# Successive mutants of a minibinder against a peptidase C39-like domain-containing protein from Burkholderia

The target was the peptidase C39-like domain-containing protein from Burkholderia, possibly a single domain of it: MVDVRLNVGLVDQSGVKMTKSGSKEVKNACWYAAACMVSYYFRPGPRRGIPKLWQADRGLPEARILELCAAEGLVPLDQPDKITPEWLAAVLTDSGPIWAAGHFLDEPGHVIVITGIQHSVVHYNDPEGPPARTMLLGTLDSGRWKPDGLLVKDPSRY

The starting design was a three-helix minibinder: MSFVEAFRDYVEALRPARRELRRLRRAGASFEELRAAFERAQTDPRSPLARARRRLEQFPEFKPGTPQLPLFRQ

In silico complex, binder last:
Amino acid sequence: MVDVRLNVGLVDQSGVKMTKSGSKEVKNACWYAAACMVSYYFRPGPRRGIPKLWQADRGLPEARILELCAAEGLVPLDQPDKITPEWLAAVLTDSGPIWAAGHFLDEPGHVIVITGIQHSVVHYNDPEGPPARTMLLGTLDSGRWKPDGLLVKDPSRY
Amino acid sequence: MSFVEAFRDYVEALRPARRELRRLRRAGASFEELRAAFERAQTDPRSPLARARRRLEQFPEFKPGTPQLPLFRQ
Repeated sequence: MVDVRLNVGLVDQSGVKMTKSGSKEVKNACWYAAACMVSYYFRPGPRRGIPKLWQADRGLPEARILELCAAEGLVPLDQPDKITPEWLAAVLTDSGPIWAAGHFLDEPGHVIVITGIQHSVVHYNDPEGPPARTMLLGTLDSGRWKPDGLLVKDPSRY
Repeated sequence: MSFVEAFRDYVEALRPARRELRRLRRAGASFEELRAAFERAQTDPRSPLARARRRLEQFPEFKPGTPQLPLFRQ
């Protein structure tokens, strides 16, 4: 039986102010708000932005995830063919919260932050809110992007 | 080599360091202590990690962002 819970502060994507053009542009900032949640878990406070990568009114294409990694100090996990509760619990314990991109909750290309696992129930923060959401592990397993859809903090850049 | 290839090589070079940091974390080290230990381990310019990092750093995609004002309300 696995039960891992991390205390990860929510970063609401609407609070990520990258332009003055309006709230619709910040809705494409889920990938950046999630990166902030992961970074703030290790070192609270302001983080460096990604000037060339950041476009507040545009999503992050799957092909550019490694550029985000380079800019924000993240690394992709070696993803198993099937995510088990034990694997997820070990990653959370050893590496911290997980930036996760995929088709989740009827939203293609959405990004969340995995904060816990209890049996097969995944706990996560969604940049769109509200806090403290859950999904079944099977939903995460089927929806996650491969090979780069699951990221953790690069330990060389804590 | 491409940026993607260089990044993949860097991730591979991180594996031994990540295993050591996991060991320390399980022994009770705080994340601040882990950061300090990793910084000390980076002092050898000949290590596979340092070499992979230097190659990666030559790519324009590997430019850390400029420090910014808080990204969410405080």

The structures and the changes in binding described here were all computed, by a model that judges predicted interfaces, and none was measured.

1. The starting design served as the first running best. The first mutant combined two edits in helix 2, phenylalanine 31 to tyrosine and phenylalanine 38 to aspartate. Phe31 had packed on target Tyr41, Phe42 and Tyr158, and Phe38 on target Pro155 and Ser156. Computed binding went down sharply, so the starting design was kept. The model found no reliable placement for the mutant, and its new contacts could not be read. Aspartate probably suited position 38 poorly, since a small charged group replaced a broad nonpolar ring, but the pair does not show which edit did the harm.

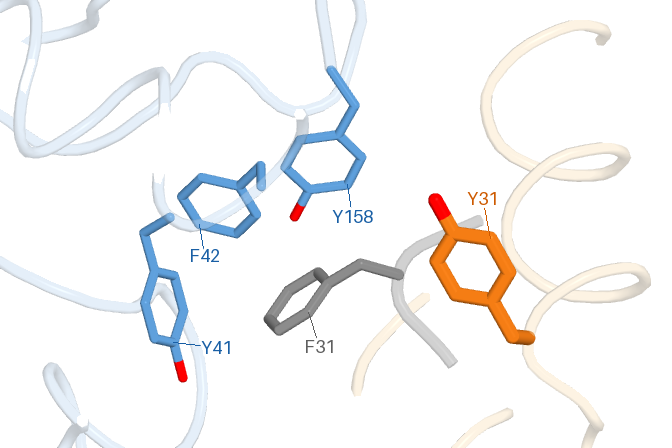
Phenylalanine 31 to tyrosine, laid onto the earlier design's pose, with the old side chain in gray, the new one in orange and target Tyr41, Phe42 and Tyr158 in blue. Only one of the repeated predictions is pictured each time, with dashes for its possible hydrogen bonds; the discussion ignores those that don't recur across predictions.

2. The next mutant changed helix 1, with phenylalanine 3 to histidine and phenylalanine 7 to valine. Phe3 had rested against target Leu66, Glu67 and Ala70, and Phe7 against target Leu66, Cys69 and Ala70. The mutant underperformed the running best in silico by a wide margin, and the starting design was retained. No trustworthy pose emerged from which to read new contacts. Both edits reduced nonpolar aromatic surface facing a largely nonpolar patch, which may explain the loss, although their separate shares are unknown.

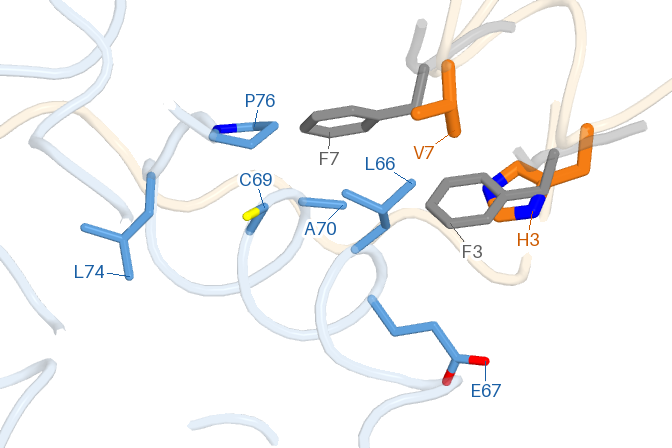
Phenylalanine 3 to histidine and phenylalanine 7 to valine, laid onto the earlier design's pose, near target Leu66, Glu67, Cys69, Ala70, Leu74 and Pro76.

3. Two helix 1 edits were then paired, phenylalanine 7 to tryptophan and tyrosine 10 to phenylalanine. Phe7 had packed on target Leu66, Cys69 and Ala70, while Tyr10 had packed on target Asp154 and hydrogen-bonded to target Asp154 and Ser156. Predicted affinity decreased greatly, and the running best did not change. The predicted complex was too uncertain to give contacts for either new residue. Phenylalanine lacks the hydroxyl of tyrosine and so could not replace its polar contacts, a likely but unisolated part of the loss.

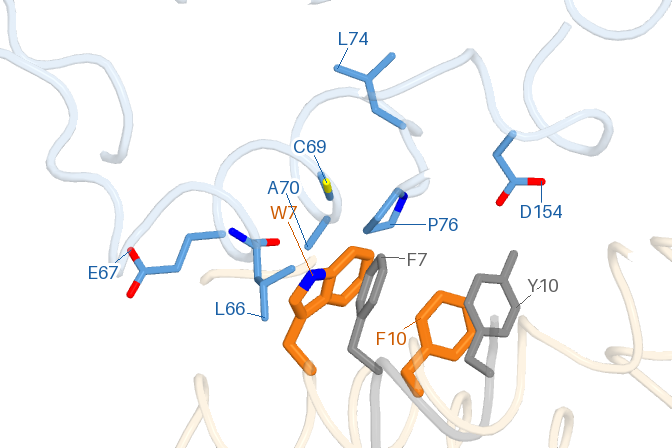
Phenylalanine 7 to tryptophan and tyrosine 10 to phenylalanine, with target Leu66, Glu67, Cys69, Ala70, Leu74, Pro76 and Asp154.

4. This mutant joined arginine 8 to methionine in helix 1 with phenylalanine 62 to leucine in the C-terminal loop. Arg8 had formed a salt bridge with target Asp148, and Phe62 had packed on target Ala70 and Arg157. Computed binding fell far below that of the running best, which stayed in place. The model could not position the mutant dependably. Methionine carries no charge, so the salt bridge to Asp148 could not have been kept, and this probably contributed. The effect of leucine 62 cannot be separated from it.

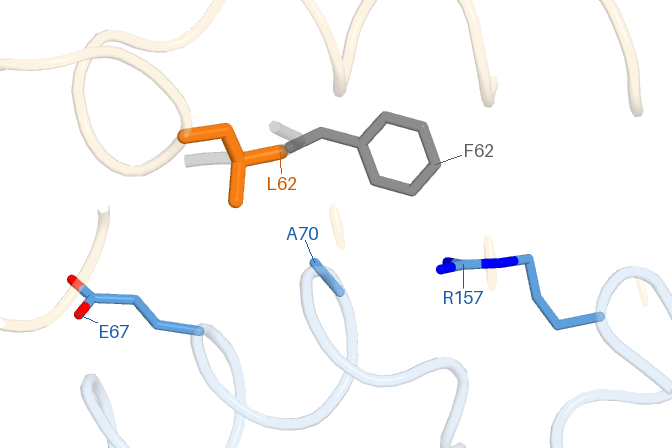
Phenylalanine 62 to leucine, with target Glu67, Ala70 and Arg157.

5. Tryptophan was placed at two positions, replacing phenylalanine 3 in helix 1 and phenylalanine 38 in helix 2. Phe3 had touched target Leu66, Glu67 and Ala70, and Phe38 target Pro155 and Ser156. In silico, the mutant did much worse than the running best, and the starting design was again carried forward. Its pose was not predicted with confidence. Both edits kept an aromatic ring but enlarged it, so one or both sites may have had too little room.

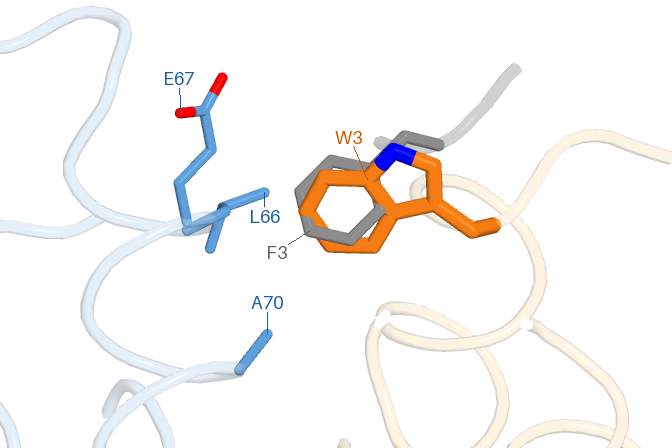
Phenylalanine 3 to tryptophan, with target Leu66, Glu67 and Ala70.

6. Arginine 26 to proline in helix 1 was combined with glutamate 61 to alanine in the loop after helix 3. Arg26 had formed a salt bridge with target Asp94. Glu61 had packed on target Glu67, with two negative charges close together. Predicted affinity was essentially unchanged, and the running best was not replaced. Pro26 made no lasting contact with the target, and Ala61 only grazed target Glu67, Ala70 and Ala71. The binder also shifted, and Arg18 lost its packing on target Pro155 and Arg35 its packing on target Arg43. Relief of the repulsion at Glu67 may have offset the lost salt bridge, but the paired edits cannot confirm this.

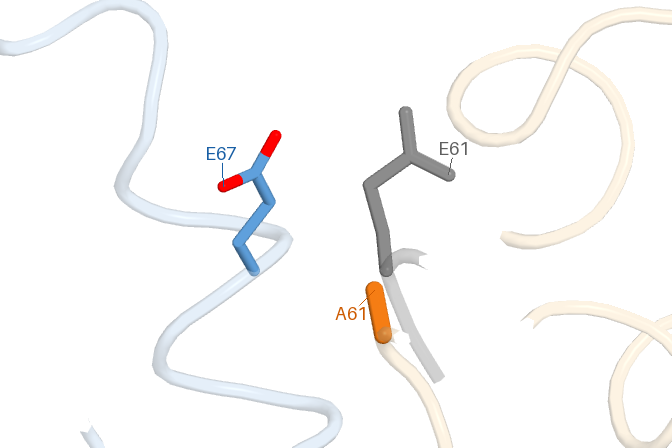
Glutamate 61 to alanine, with target Glu67.

7. Arginine 35 to tryptophan in helix 2 was tried with leucine 71 to tyrosine near the C-terminus. Arg35 had packed on target Arg43 and Tyr158, with its positive charge close to that of Arg43, and Leu71 had packed on target Tyr32 and Cys36. Computed binding went down plainly, though less drastically than in the heaviest losses so far, and the starting design remained the running best. No dependable contacts could be assigned. Tryptophan removed the like charge near Arg43, but any benefit was evidently outweighed within the pair.

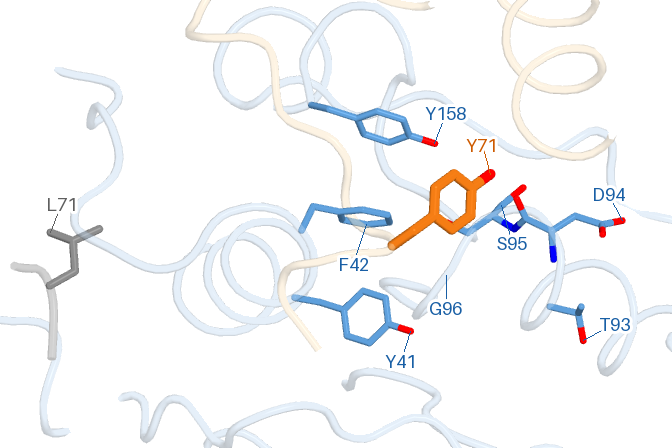
Leucine 71 to tyrosine, laid onto the earlier design's pose, near target Tyr41, Phe42, Thr93, Asp94, Ser95, Gly96 and Tyr158.

8. The edits here were arginine 25 to tyrosine in helix 1 and glycine 65 to valine in the C-terminal loop. The side chain of Arg25 had hydrogen-bonded to the backbone of target Thr93 and packed on target Asp94. Gly65 had lain lightly against target Arg48, Gly49, Ile50 and Pro51. The mutant scored much lower in predicted affinity, and the running best was kept. The model gave no firm pose. Tyrosine lacks the positive charge that suits a neighbor such as Asp94, a plausible cause, while valine's added bulk could also have mattered.

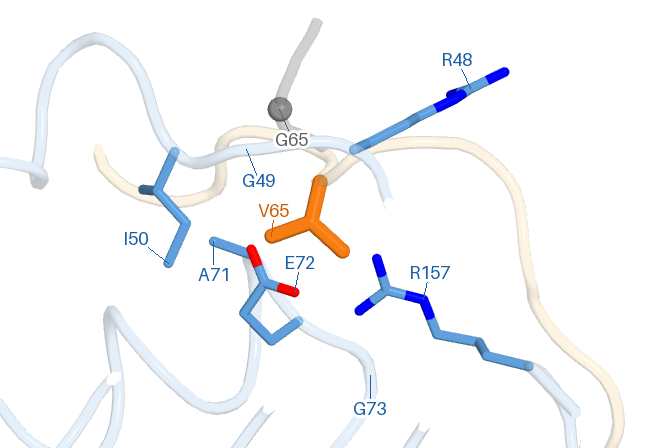
Glycine 65 to valine, laid onto the earlier design's pose, near target Arg48, Gly49, Ile50, Ala71, Glu72, Gly73 and Arg157.

9. Tyrosine 10 to phenylalanine returned, now with arginine 53 to lysine in helix 3. Tyr10 had packed on target Asp154 and hydrogen-bonded to target Asp154 and Ser156. Arg53 had hydrogen-bonded to target Ser156 while lying close to the like charge of target Arg157. Computed binding dropped steeply, leaving the starting design as the running best. Contacts in the mutant could not be resolved. Lysine preserved the positive charge, so the missing tyrosine hydroxyl is the simpler suspect, though not a proven one.

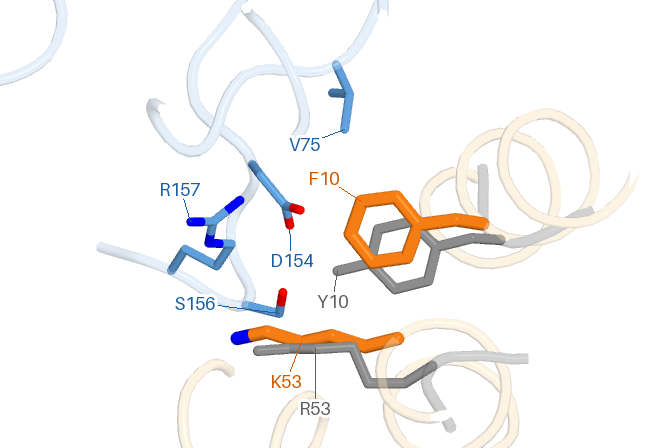
Tyrosine 10 to phenylalanine and arginine 53 to lysine, laid onto the earlier design's pose, near target Val75, Asp154, Ser156 and Arg157.

10. Phenylalanine 38 to glutamine in helix 2 was paired with threonine 66 to tryptophan in the C-terminal loop. Phe38 had packed on target Pro155 and Ser156, whereas Thr66 had made only slight contact with target Pro51. The mutant underperformed in silico by a large margin and was not carried forward. Its placement on the target was unreliable. Glutamine is polar and lacks a ring, so it probably covered Pro155 less well, although the much larger residue at position 66 may also have disturbed the fit.

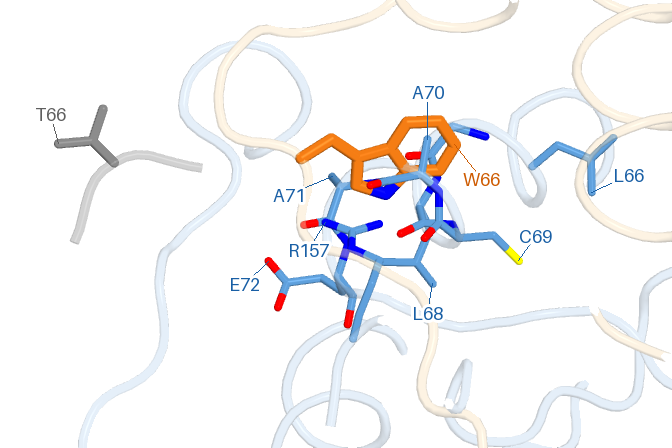
Threonine 66 to tryptophan, laid onto the earlier design's pose, near target Leu66, Glu67, Leu68, Cys69, Ala70, Ala71, Glu72 and Arg157.

11. Arginine 8 to tryptophan in helix 1 was joined by leucine 71 to glycine in the C-terminal loop. Arg8 had formed a salt bridge with target Asp148, and Leu71 had packed on target Tyr32 and Cys36. Predicted affinity decreased severely, and the running best stood. No settled pose was available for comparison. Tryptophan could not supply the charge that paired with Asp148, and glycine left no side chain to pack, so either edit could have contributed.

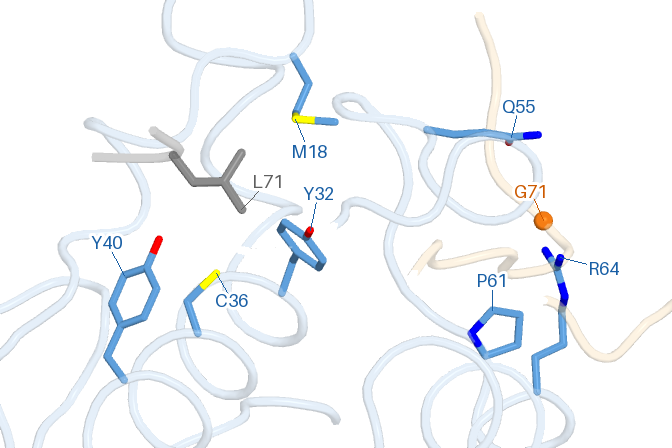
Leucine 71 to glycine, laid onto the earlier design's pose, near target Met18, Tyr32, Cys36, Tyr40, Gln55, Pro61 and Arg64.

12. This mutant carried phenylalanine 7 to alanine in helix 1 and phenylalanine 31 to methionine in helix 2. Phe7 had packed on target Leu66, Cys69 and Ala70, and Phe31 on target Tyr41, Phe42 and Tyr158. It fell well short of the running best in computed binding, and the starting design was retained. The model did not commit to a binding pose. Alanine is far smaller than phenylalanine and probably left the patch around Leu66 poorly filled, while the effect of methionine remained hidden in the pair.

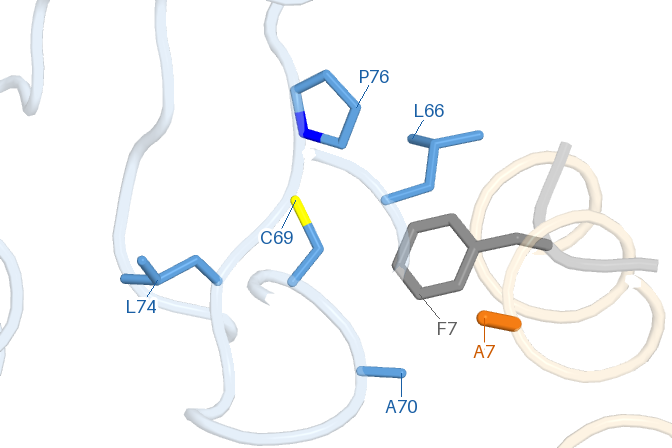
Phenylalanine 7 to alanine, with target Leu66, Cys69, Ala70, Leu74 and Pro76.

13. Arginine 8 to glutamine in helix 1 was tested with leucine 71 to phenylalanine in the C-terminal loop. The old residues had formed a salt bridge with target Asp148 and packed on target Tyr32 and Cys36, respectively. Computed binding again went down by a large amount, with no change of running best. The new side chains had no reliably predicted contacts. Glutamine is polar but uncharged, so it could not restore the salt bridge, which is the likelier reason if position 8 was responsible.

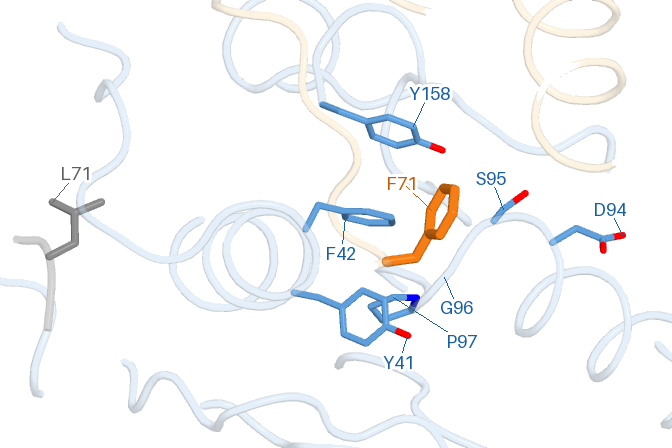
Leucine 71 to phenylalanine, laid onto the earlier design's pose, near target Tyr41, Phe42, Asp94, Ser95, Gly96, Pro97 and Tyr158.

14. Two conservative edits followed, phenylalanine 7 to leucine in helix 1 and phenylalanine 38 to tyrosine in helix 2. Phe7 had packed on target Leu66, Cys69 and Ala70, and Phe38 on target Pro155 and Ser156. Predicted affinity was much lower than for the running best, which was kept. The interface could not be modelled with confidence. Leucine is nonpolar but lacks an aromatic ring, and tyrosine adds a polar hydroxyl, so even these modest changes may have upset the packing.

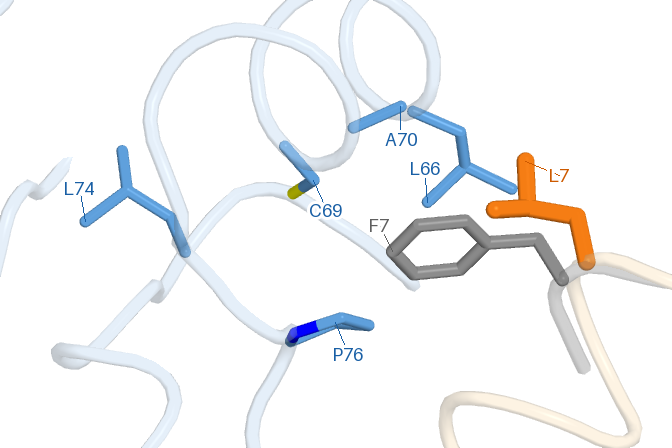
Phenylalanine 7 to leucine, laid onto the earlier design's pose, near target Leu66, Cys69, Ala70, Leu74 and Pro76.

15. Phenylalanine 7 to glutamate in helix 1 was combined with leucine 71 to tryptophan in the C-terminal loop. Phe7 had packed on target Leu66, Cys69 and Ala70, and Leu71 on target Tyr32 and Cys36. The mutant was far weaker in silico, and the starting design continued as the running best. No credible pose was obtained. A negative charge was probably a poor match for the nonpolar side chains of Leu66 and Ala70, though tryptophan 71 may have added to the loss.

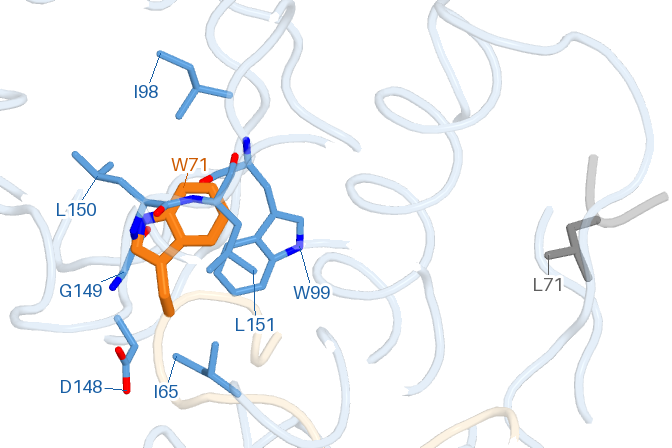
Leucine 71 to tryptophan, laid onto the earlier design's pose, near target Ile65, Ile98, Trp99, Asp148, Gly149, Leu150 and Leu151.

16. Two prolines were introduced in the C-terminal loop, by threonine 66 to proline and arginine 73 to proline. Thr66 had only brushed target Pro51, and Arg73 had made no lasting contact. Computed binding went up clearly, and this mutant became the running best. Neither proline held a steady contact of its own, but Phe31 in helix 2 gained packing on target Asp94 and Ser95. Proline restricts the backbone, so a stiffer tail may have helped, but the contacts do not show this directly.

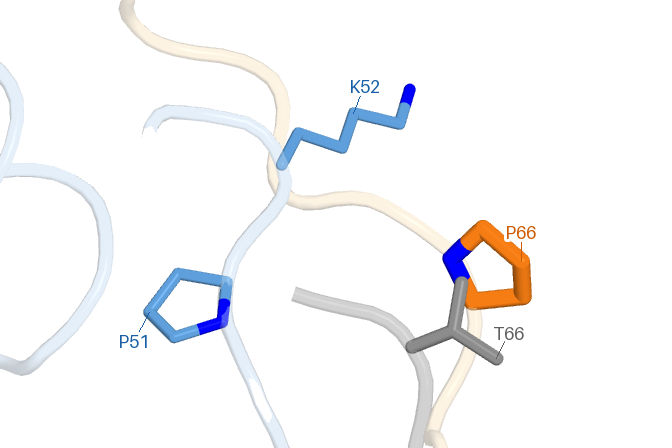
Threonine 66 to proline, with target Pro51 and Lys52.

17. On this new background, arginine 26 to lysine in helix 1 was paired with proline 70 to isoleucine in the C-terminal loop. Arg26 had formed a salt bridge with target Asp94, and Pro70 had made no steady contact. Predicted affinity decreased greatly, so the double-proline mutant remained the running best. Lys26 and Ile70 made no steady contacts. Leu14 now packed on target Val75, Arg18 hydrogen-bonded to target Ser95, and Arg22 formed a salt bridge with target Asp94. Against this, Arg25 lost its hydrogen bond to the backbone of target Thr93, and Phe31 lost its packing on target Asp94 and Ser95. These mixed changes do not fully explain so large a drop.

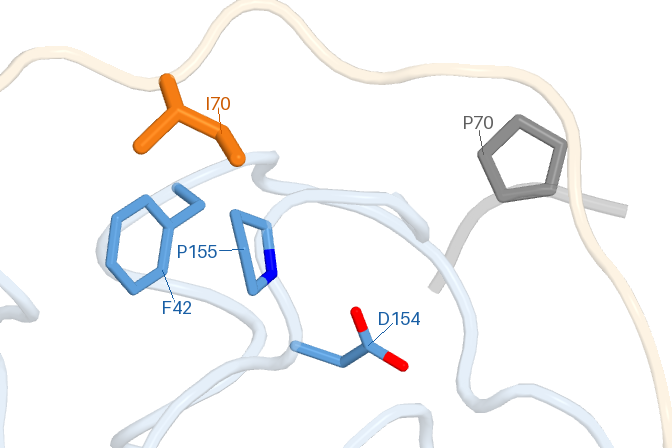
Proline 70 to isoleucine, with the old binder laid onto the new pose, near target Phe42, Asp154 and Pro155.

18. Tyrosine 10 to phenylalanine in helix 1 was next combined with leucine 71 to valine in the C-terminal loop. Tyr10 had packed on target Asp154 and hydrogen-bonded to target Asp154 and Ser156, while Leu71 in this background had packed on target Val16 and Tyr32. The mutant performed far worse than the running best in silico and was set aside. Its pose was too uncertain for contacts to be assigned. Loss of the tyrosine hydroxyl again offers a plausible reason, but the smaller valine was changed at the same time.

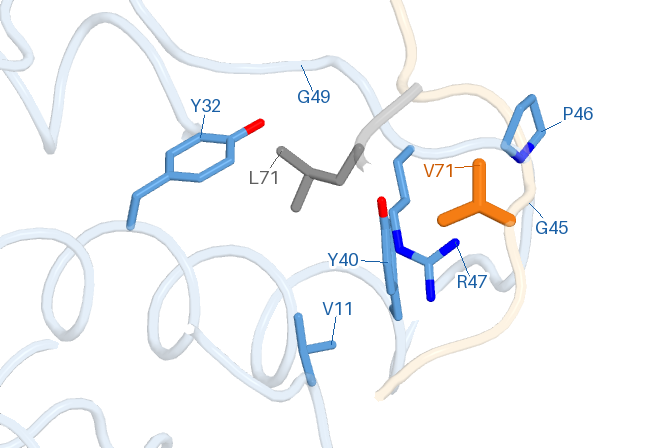
Leucine 71 to valine, laid onto the earlier design's pose, near target Val11, Tyr32, Tyr40, Gly45, Pro46, Arg47 and Gly49.

19. Glutamate 12 to alanine in helix 1 and glutamate 32 to alanine in helix 2 were added to the double-proline mutant. Neither glutamate had made a steady contact with the target. Computed binding went up by a large margin, and the new mutant became the running best. The alanines made no steady contacts either, but Leu14 gained packing on target Val75 and Arg53 gained a salt bridge with target Asp154, while Tyr10 lost its hydrogen bond to target Ser156. Removing two negative charges may have suited a surface that presents several acidic residues to the binder, although the two edits were not tested apart.

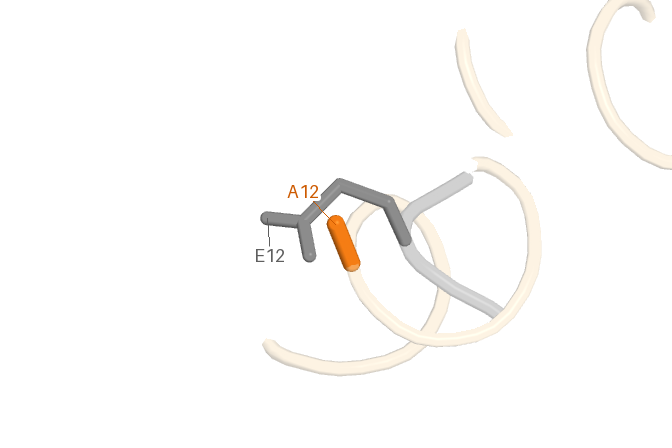
Glutamate 12 to alanine, where no target residue lies close enough to be drawn.

The overall best design was this last mutant, which combined Pro66 and Pro73 with Ala12 and Ala32: MSFVEAFRDYVAALRPARRELRRLRRAGASFAELRAAFERAQTDPRSPLARARRRLEQFPEFKPGPPQLPLFPQ

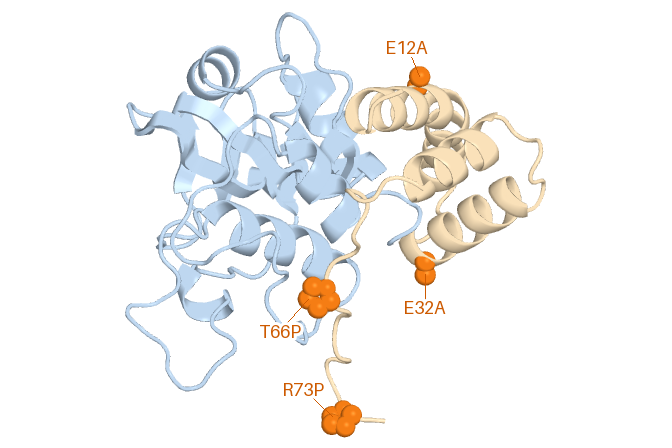
The whole final complex, with the target in pale blue, the binder in pale orange and the side chains that differ from the starting design as orange spheres.

Taken together, the predictions favored a binder with a nonpolar, aromatic core and a rim of well-placed positive charge. Phe3 and Phe7 covered the target patch around Leu66 and Ala70, Phe31 lay against Phe42 and Tyr158, and Phe38 met Pro155 and Ser156. Every replacement tried at these four positions, whether smaller, larger or more polar, accompanied a large predicted loss. All came in pairs, so phenylalanine is the safest choice there rather than a proven requirement.

Position 10 appeared to want tyrosine, which kept its hydrogen bond to target Asp154 in the final design; phenylalanine failed there with three different partners. Arginine suited position 8, opposite target Asp148, and none of its uncharged replacements was tolerated in the pairs tested. Arg15, Arg25 and Arg53 also met acidic residues or backbone on the target, but Arg15 was never varied and the other two were each changed only once. Position 26 was less clear: proline there, alongside alanine 61, left predicted affinity unchanged, while lysine, alongside isoleucine 70, came with a large loss.

In the C-terminal loop, the paired prolines at 66 and 73 were favored, whereas tryptophan 66 appeared only in a failed pair. Leucine was the best residue tried at position 71, yet it had no listed contact in the final interface, so its role is uncertain. The predictions therefore advise against disturbing the phenylalanine core, removing the charge at position 8 or the hydroxyl at position 10, and keeping glutamates at positions 12 and 32 where they make no contact of their own.